Scientist: The target is YhcF, a GntR-family transcriptional regulator: MGDVTAGISVDPDGHVPPFEQVRSQIAELIATGRLLPGDQLPTVRGLAADLGLASNTVARAYKALEVGGLVEAHSRAGTRVATGQHTAEVVLASLAQKYASAAHGAGLSDTRAIEIVRAALRSQDAQSG

The starting design is an 80-residue minibinder: SEQKKRIIKEANEALEDAWEKLMEKDPDLDEETWDLGEAIHESLRKGNLRKALYYLRKLAKKHKEYREAYESFKKKVKRQ

This is the structural model for those sequences.
């Protein structure tokens, strides 16, 4: 499953609630491909112990990820990164949001940002041909 | 102190047990329940036993699965 704990840093004194810090950082791991569809997340209890958090804090984060369509909870089998076409589109939407934010932070126009994506897609077509 | 650390450790264990029972029975918790749970753990992390007791009382009133943890913790806090 990779090292999910290594990818998460929680500041319990910060303005962002700990459960949202966990949620957003796991979403980032999914968006960047560090967690892939079907990958098993740590148990709620295990991740909570590793992060020094209460289990309900991690459970709240997992619930929020499930509502957002990024993970699938199974009562006895644990939680996995969501799979299927819907999940792929959710992951891609998350990546697109990250890209859009970076493009705008760099001062790119929408037109230029779109052109970069278009070129990347053409590069993928040449690679698969 | 060592006694405070022990009280917090025992409280966290009882809270874990209570949470597991609640999730088995009613996994679709409302925001108040999530918020109260967070407030309890934040209070315990900061060593504020009285604030933790306040929030745990509210949670135990709302969910019977927390009543045993509440009564046990209340006894320990009052002996302080």
């Amino acid at each position: 499953m990779g090292d999910v704990t290594a990818g998460i840093s929680v500041d319990p004194d910060g303005h962002v609630p700990p459960f949202e810090q966990v949620r957003s950082q796991i979403a980032e791991l999914i968006a960047t491909g560090r967690l892939l569809p079907g990958d098993q997340l740590p148990t709620v209890r295990g991740l909570a112990a590793d992060l020094g958090l209460a289990s309900n804090t991690v459970a709240r984060a997992y619930k929020a990820l499930e509502v957002g369509g990024l993970v699938e909870a199974h009562s006895r089998a644990g939680t996995r990164v969501a799979t299927g076409q819907h999940t792929a589109e959710v992951v891609l939407a998350s990546l697109a949001q990250k890209y859009a934010s970076a493009a705008h932070g760099a001062g790119l126009s929408d037109t230029r940002a779109i052109e970069i994506v278009r070129a990347a897609l053409r590069s993928q077509d040449a690679q698969s041909g | 102190s060592e006694q405070k650390k022990r009280i917090i450790k025992e409280a966290n264990e009882a809270l874990e047990d209570a949470w597991e029972k609640l999730m088995e029975k009613d996994p679709d918790l409302d925001e108040e329940t999530w918020d109260l749970g967070e407030a309890i753990h934040e209070s315990l992390r900061k060593g504020n036993l009285r604030k933790a007791l306040y929030y745990l009382r509210k949670l135990a009133k709302k969910h019977k699965e927390y009543r045993e943890a509440y009564e046990s913790f209340k006894k320990k806090v009052k002996r302080q």

Where do they meet?

Colleague: On a mostly helical patch of YhcF. From the binder's first helix, E16 hydrogen-bonds to target S55, W19 rests against V44, S55, N56 and A59, and E20 pairs with target R45. Binder loop residue D28 pairs with K63. From the second helix, E31 and D35 form salt bridges with target R60, W34 covers N56, A59 and R60, E38 hydrogen-bonds to T57, and H41 meets A54. The binder's own R45 reaches target loop residues P12 and D13. None of these binders has been made or tested, so all structures and outcomes are predictions.

Scientist: Would E20D bind more weakly than the start, or more strongly?

Colleague: More strongly, by prediction, so it becomes the current lead. The shorter acid keeps the salt bridge to target R45, and binder E16 gains one with that arginine too, which may explain the benefit.

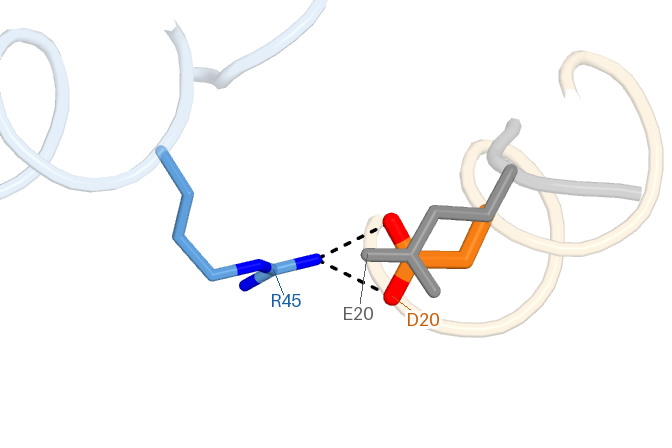
E20D beside target R45, with the old side chain gray, the new one orange and the target blue. Throughout, dashed lines are the polar contacts of just the one model drawn; the text goes by what most predictions agree on, which may be fewer bonds.

Scientist: Does D20S with R45W improve on that?

Colleague: No, a large regression is predicted, with no reliable placement of the binder. The mutations remove charged partners for target R45 and D13. Either loss could matter, as could the tryptophan's bulk.

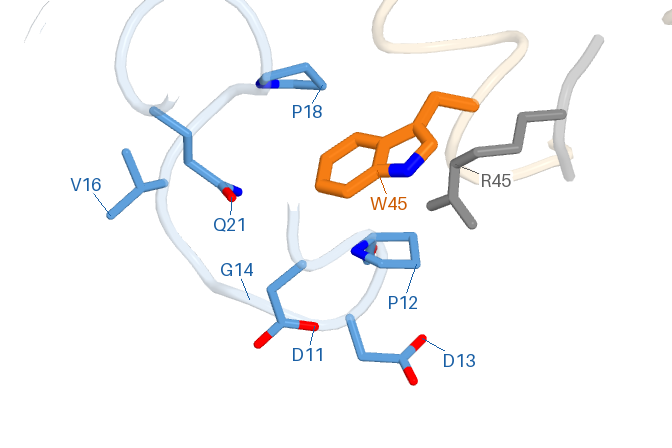
R45W near target P12, D13 and surrounding residues.

Scientist: Does W34Q with E38Y match, exceed or fall short of the current lead?

Colleague: It falls far short in predicted binding, and its position is uncertain. The binder gives up both the ring covering target N56, A59 and R60 and the acid bonded to T57, so I can't divide the blame.

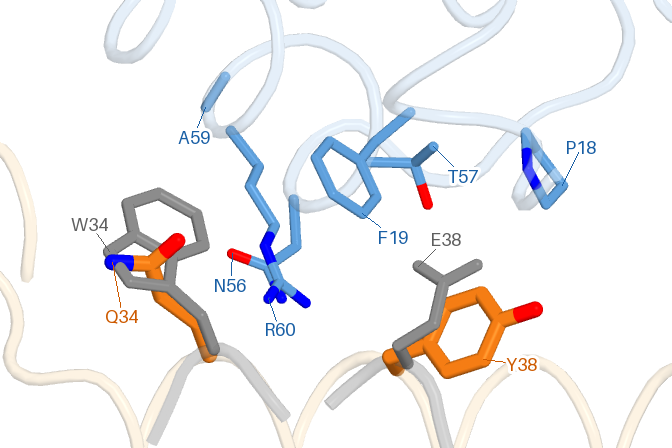
W34Q and E38Y with target residues including N56, T57, A59 and R60.

Scientist: Would R45N in the binder weaken binding or strengthen it?

Colleague: Weaken it, the prediction says. Arginine lies against target P12, hydrogen-bonds to its backbone and pairs with D13. Asparagine only grazes P12, and probably lacks the reach and charge this loop suits.

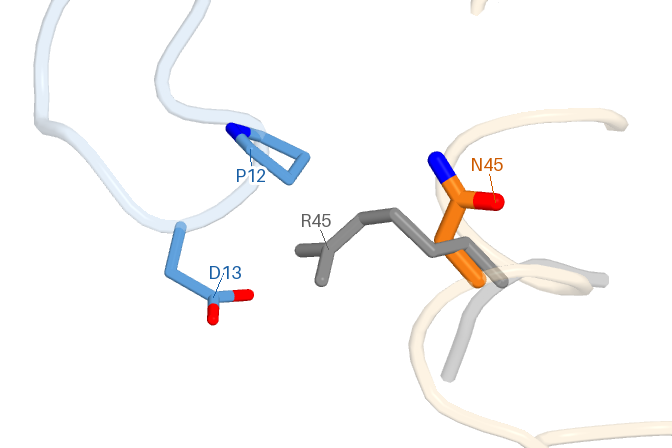
R45N beside target P12 and D13.

Scientist: Is D20A with E31L an improvement?

Colleague: No, predicted binding is much worse, and no convincing complex emerges. Nonpolar side chains replace the acids paired with target R45 and R60, plausibly loosening both binder helices at once.

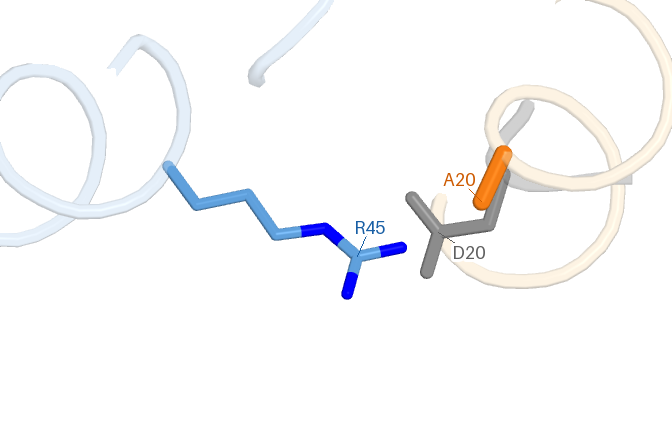
D20A beside target R45.

Scientist: Does W34H retain the current lead's binding, exceed it or fall short?

Colleague: It is predicted to retain it, and the current lead keeps W34. Histidine loses contact with target A59 but still lies against N56 and R60, and adds hydrogen bonding to N56. That polar gain may offset the smaller ring.

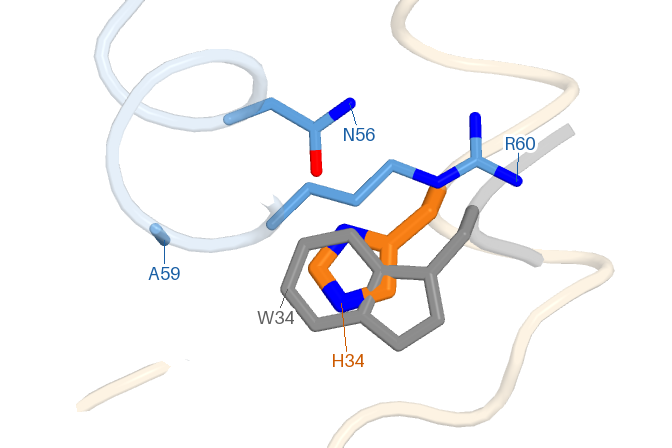
W34H with target N56, A59 and R60.

Scientist: Would the binder's R45L variant be weaker or stronger?

Colleague: Far weaker, as modelled, with no dependable bound arrangement. Leucine's side chain can neither pair with target D13 nor hydrogen-bond to the P12 backbone. Together with R45N, this suggests that arginine's long, charged side chain matters here.

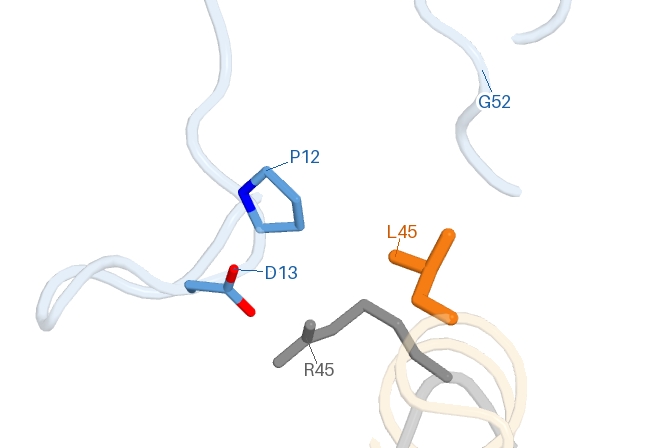
R45L near target P12, D13 and G52.

Scientist: Does E38R improve binding?

Colleague: No, the computed result is a steep decline, and the binder cannot be placed with confidence. Glutamate hydrogen-bonds to target T57. Arginine presumably disrupts that bond and brings positive charge near target R60.

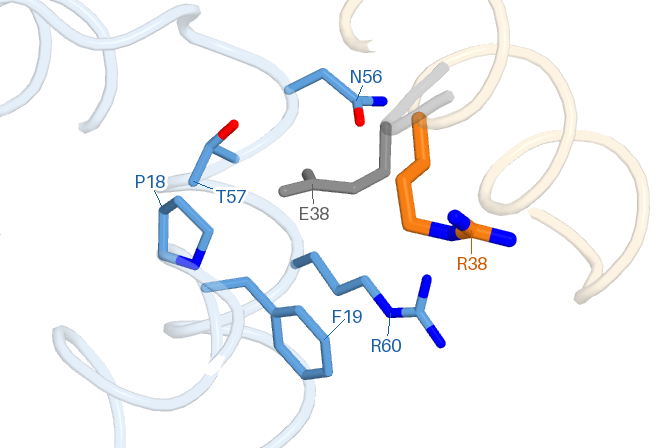
E38R with target P18, F19, N56, T57 and R60.

Scientist: Does M23L equal, beat or trail the current lead?

Colleague: It trails in predicted binding. M23, on the binder's first helix, has no consistent target contact, and leucine merely brushes target A59. The contacts don't explain this loss.

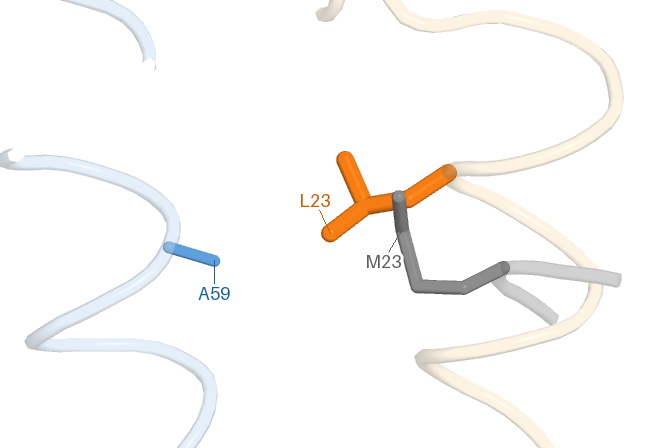
M23L near target A59.

Scientist: Would H41Y bind less tightly or more?

Colleague: Less tightly, according to the prediction. Both rings sit against target A54, so the contacts offer no clear cause. Tyrosine may simply be too large for this spot.

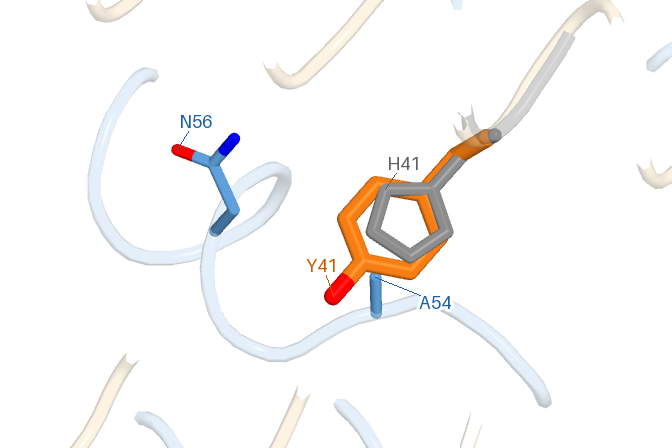
H41Y beside target A54 and N56.

Scientist: Is W34K with D35Y a step up?

Colleague: No, it is a large predicted step down, without a credible docked structure. Target R60 loses both the tryptophan lying against it and an acidic partner. Lysine might also repel it, though the two effects can't be separated.

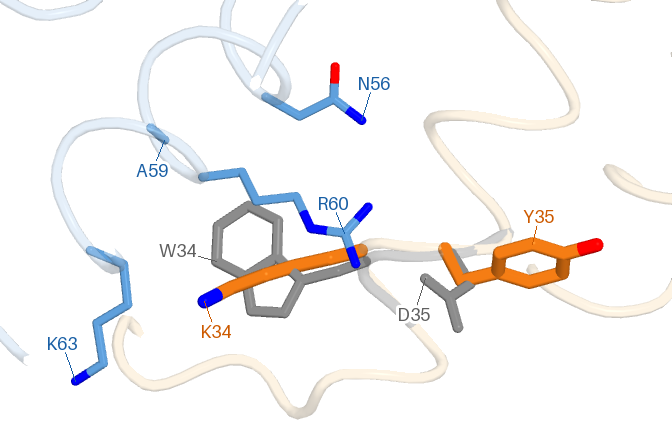
W34K and D35Y laid onto the earlier design's pose, with target N56, A59, R60 and K63.

Scientist: Does E31D preserve binding, raise it or lower it?

Colleague: It lowers predicted binding. Glutamate forms a salt bridge with target R60, whereas aspartate makes no lasting target contact. The charge is the same, but one methylene less apparently leaves it out of reach.

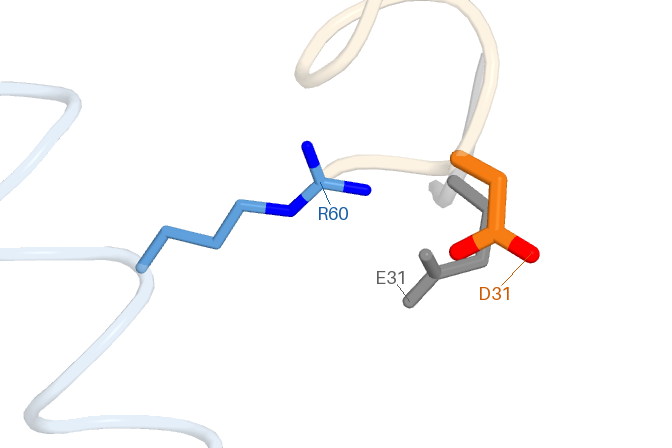
E31D near target R60.

Scientist: Would W19F bind more weakly or more strongly?

Colleague: More strongly, as computed, so it joins D20 in the current lead. Phenylalanine touches target S55, N56 and A59, just as tryptophan does. The smaller ring may fit more comfortably, but the unchanged contacts don't establish why.

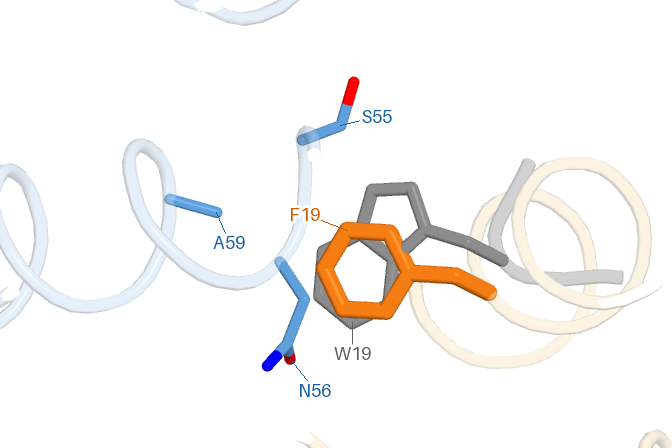
W19F against target S55, N56 and A59.

Scientist: Does D20F with H41N represent an improvement?

Colleague: Yes, a predicted improvement, and both mutations carry forward. F20 trades the salt bridge with target R45 for packing against V44, R45 and S55. N41 trades contact with target A54 for hydrogen bonds to N56 and T57. Meanwhile, binder E16 loses its bond to the S55 backbone, and binder F19 loses contact with S55. The gains seem to outweigh the losses, but neither mutation can take sole credit.

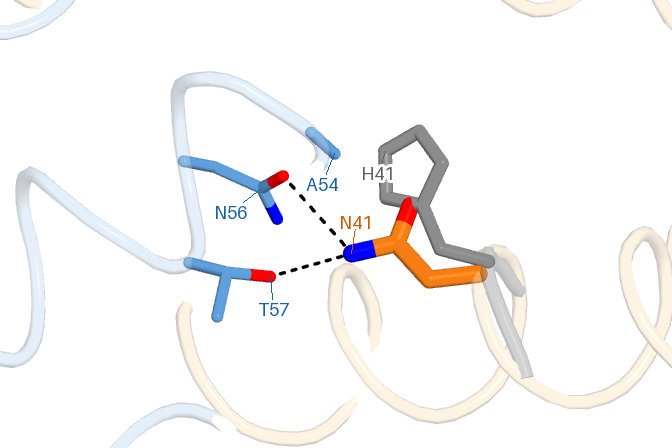
H41N with target A54, N56 and T57.

Scientist: Does F20P match, surpass or fall below the current lead?

Colleague: It roughly matches it in predicted binding, so F20 stays. Proline gives up the ring's packing and only skims target R45, but binder E16 and F19 recover their lost contacts with S55, which may compensate.

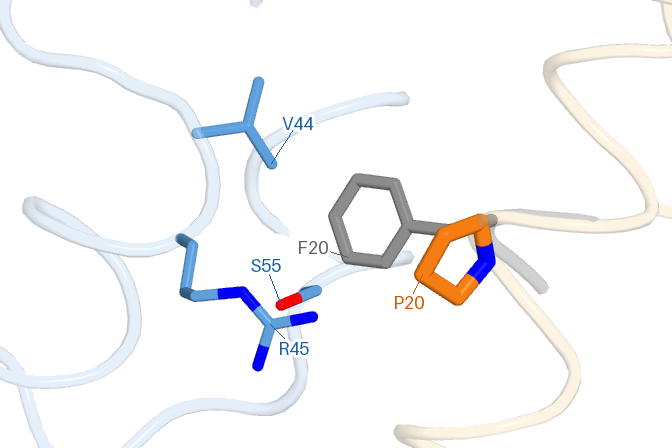
F20P beside target V44, R45 and S55.

Scientist: Would W34R with R45N be weaker or stronger?

Colleague: Much weaker, by prediction. R34 lies against target R60 and K63, both positive like itself, and leaves N56 and A59. N45 hydrogen-bonds to target D13 but loses the salt bridge and the P12 contacts. Binder F19 regains packing against S55 while E16 loses it. R45N is unfavorable alone in an earlier lead, so it probably contributes.

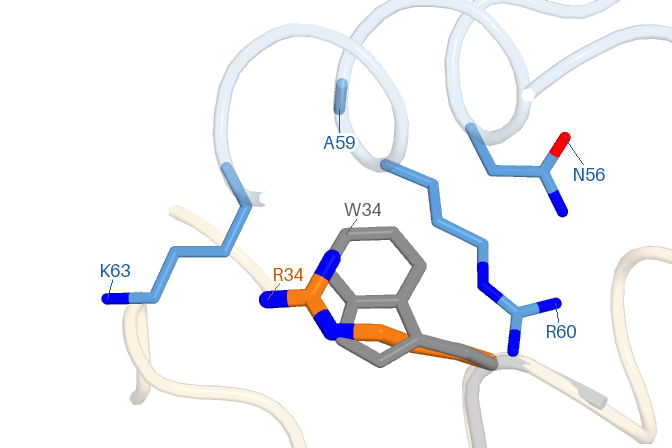
W34R with target N56, A59, R60 and K63.

Scientist: Which design comes out best overall?

Colleague: The one carrying W19F, E20F and H41N relative to the start. Its predicted binding is far better, and its interface is modelled with confidence.

Its sequence is: SEQKKRIIKEANEALEDAFFKLMEKDPDLDEETWDLGEAINESLRKGNLRKALYYLRKLAKKHKEYREAYESFKKKVKRQ

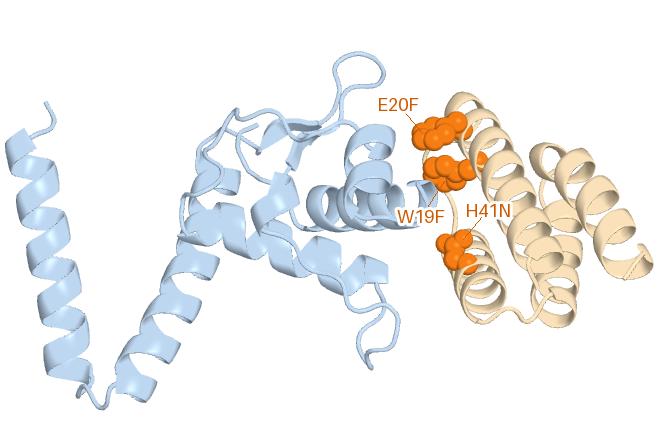
The final complex, with the target pale blue, the binder pale orange and side chains that differ from the start as orange spheres.

Scientist: So what does this target want from a binder?

Colleague: The predictions favor packing and hydrogen bonds along target S55 to R60, flanked by complementary charges. For packing, they prefer phenylalanine at binder position 19 and tryptophan or histidine at 34. Phenylalanine at 20 does well alongside asparagine at 41, which bonds to target N56 and T57, although proline at 20 serves about equally.

Binder acids meet the target's basic and hydroxyl groups: E16 at R45 and S55, D28 at K63, E31 and D35 at R60, and E38 at T57. Of those, only 31 and 38 are varied alone. Binder position 45 favors arginine, which spans target P12 and D13.

The predictions argue against shortening E31, reversing the charge at 38, replacing binder R45, or placing tyrosine at 41 or leucine at 23. Every variant without a ring at 34 also fares much worse, though each carries a second mutation.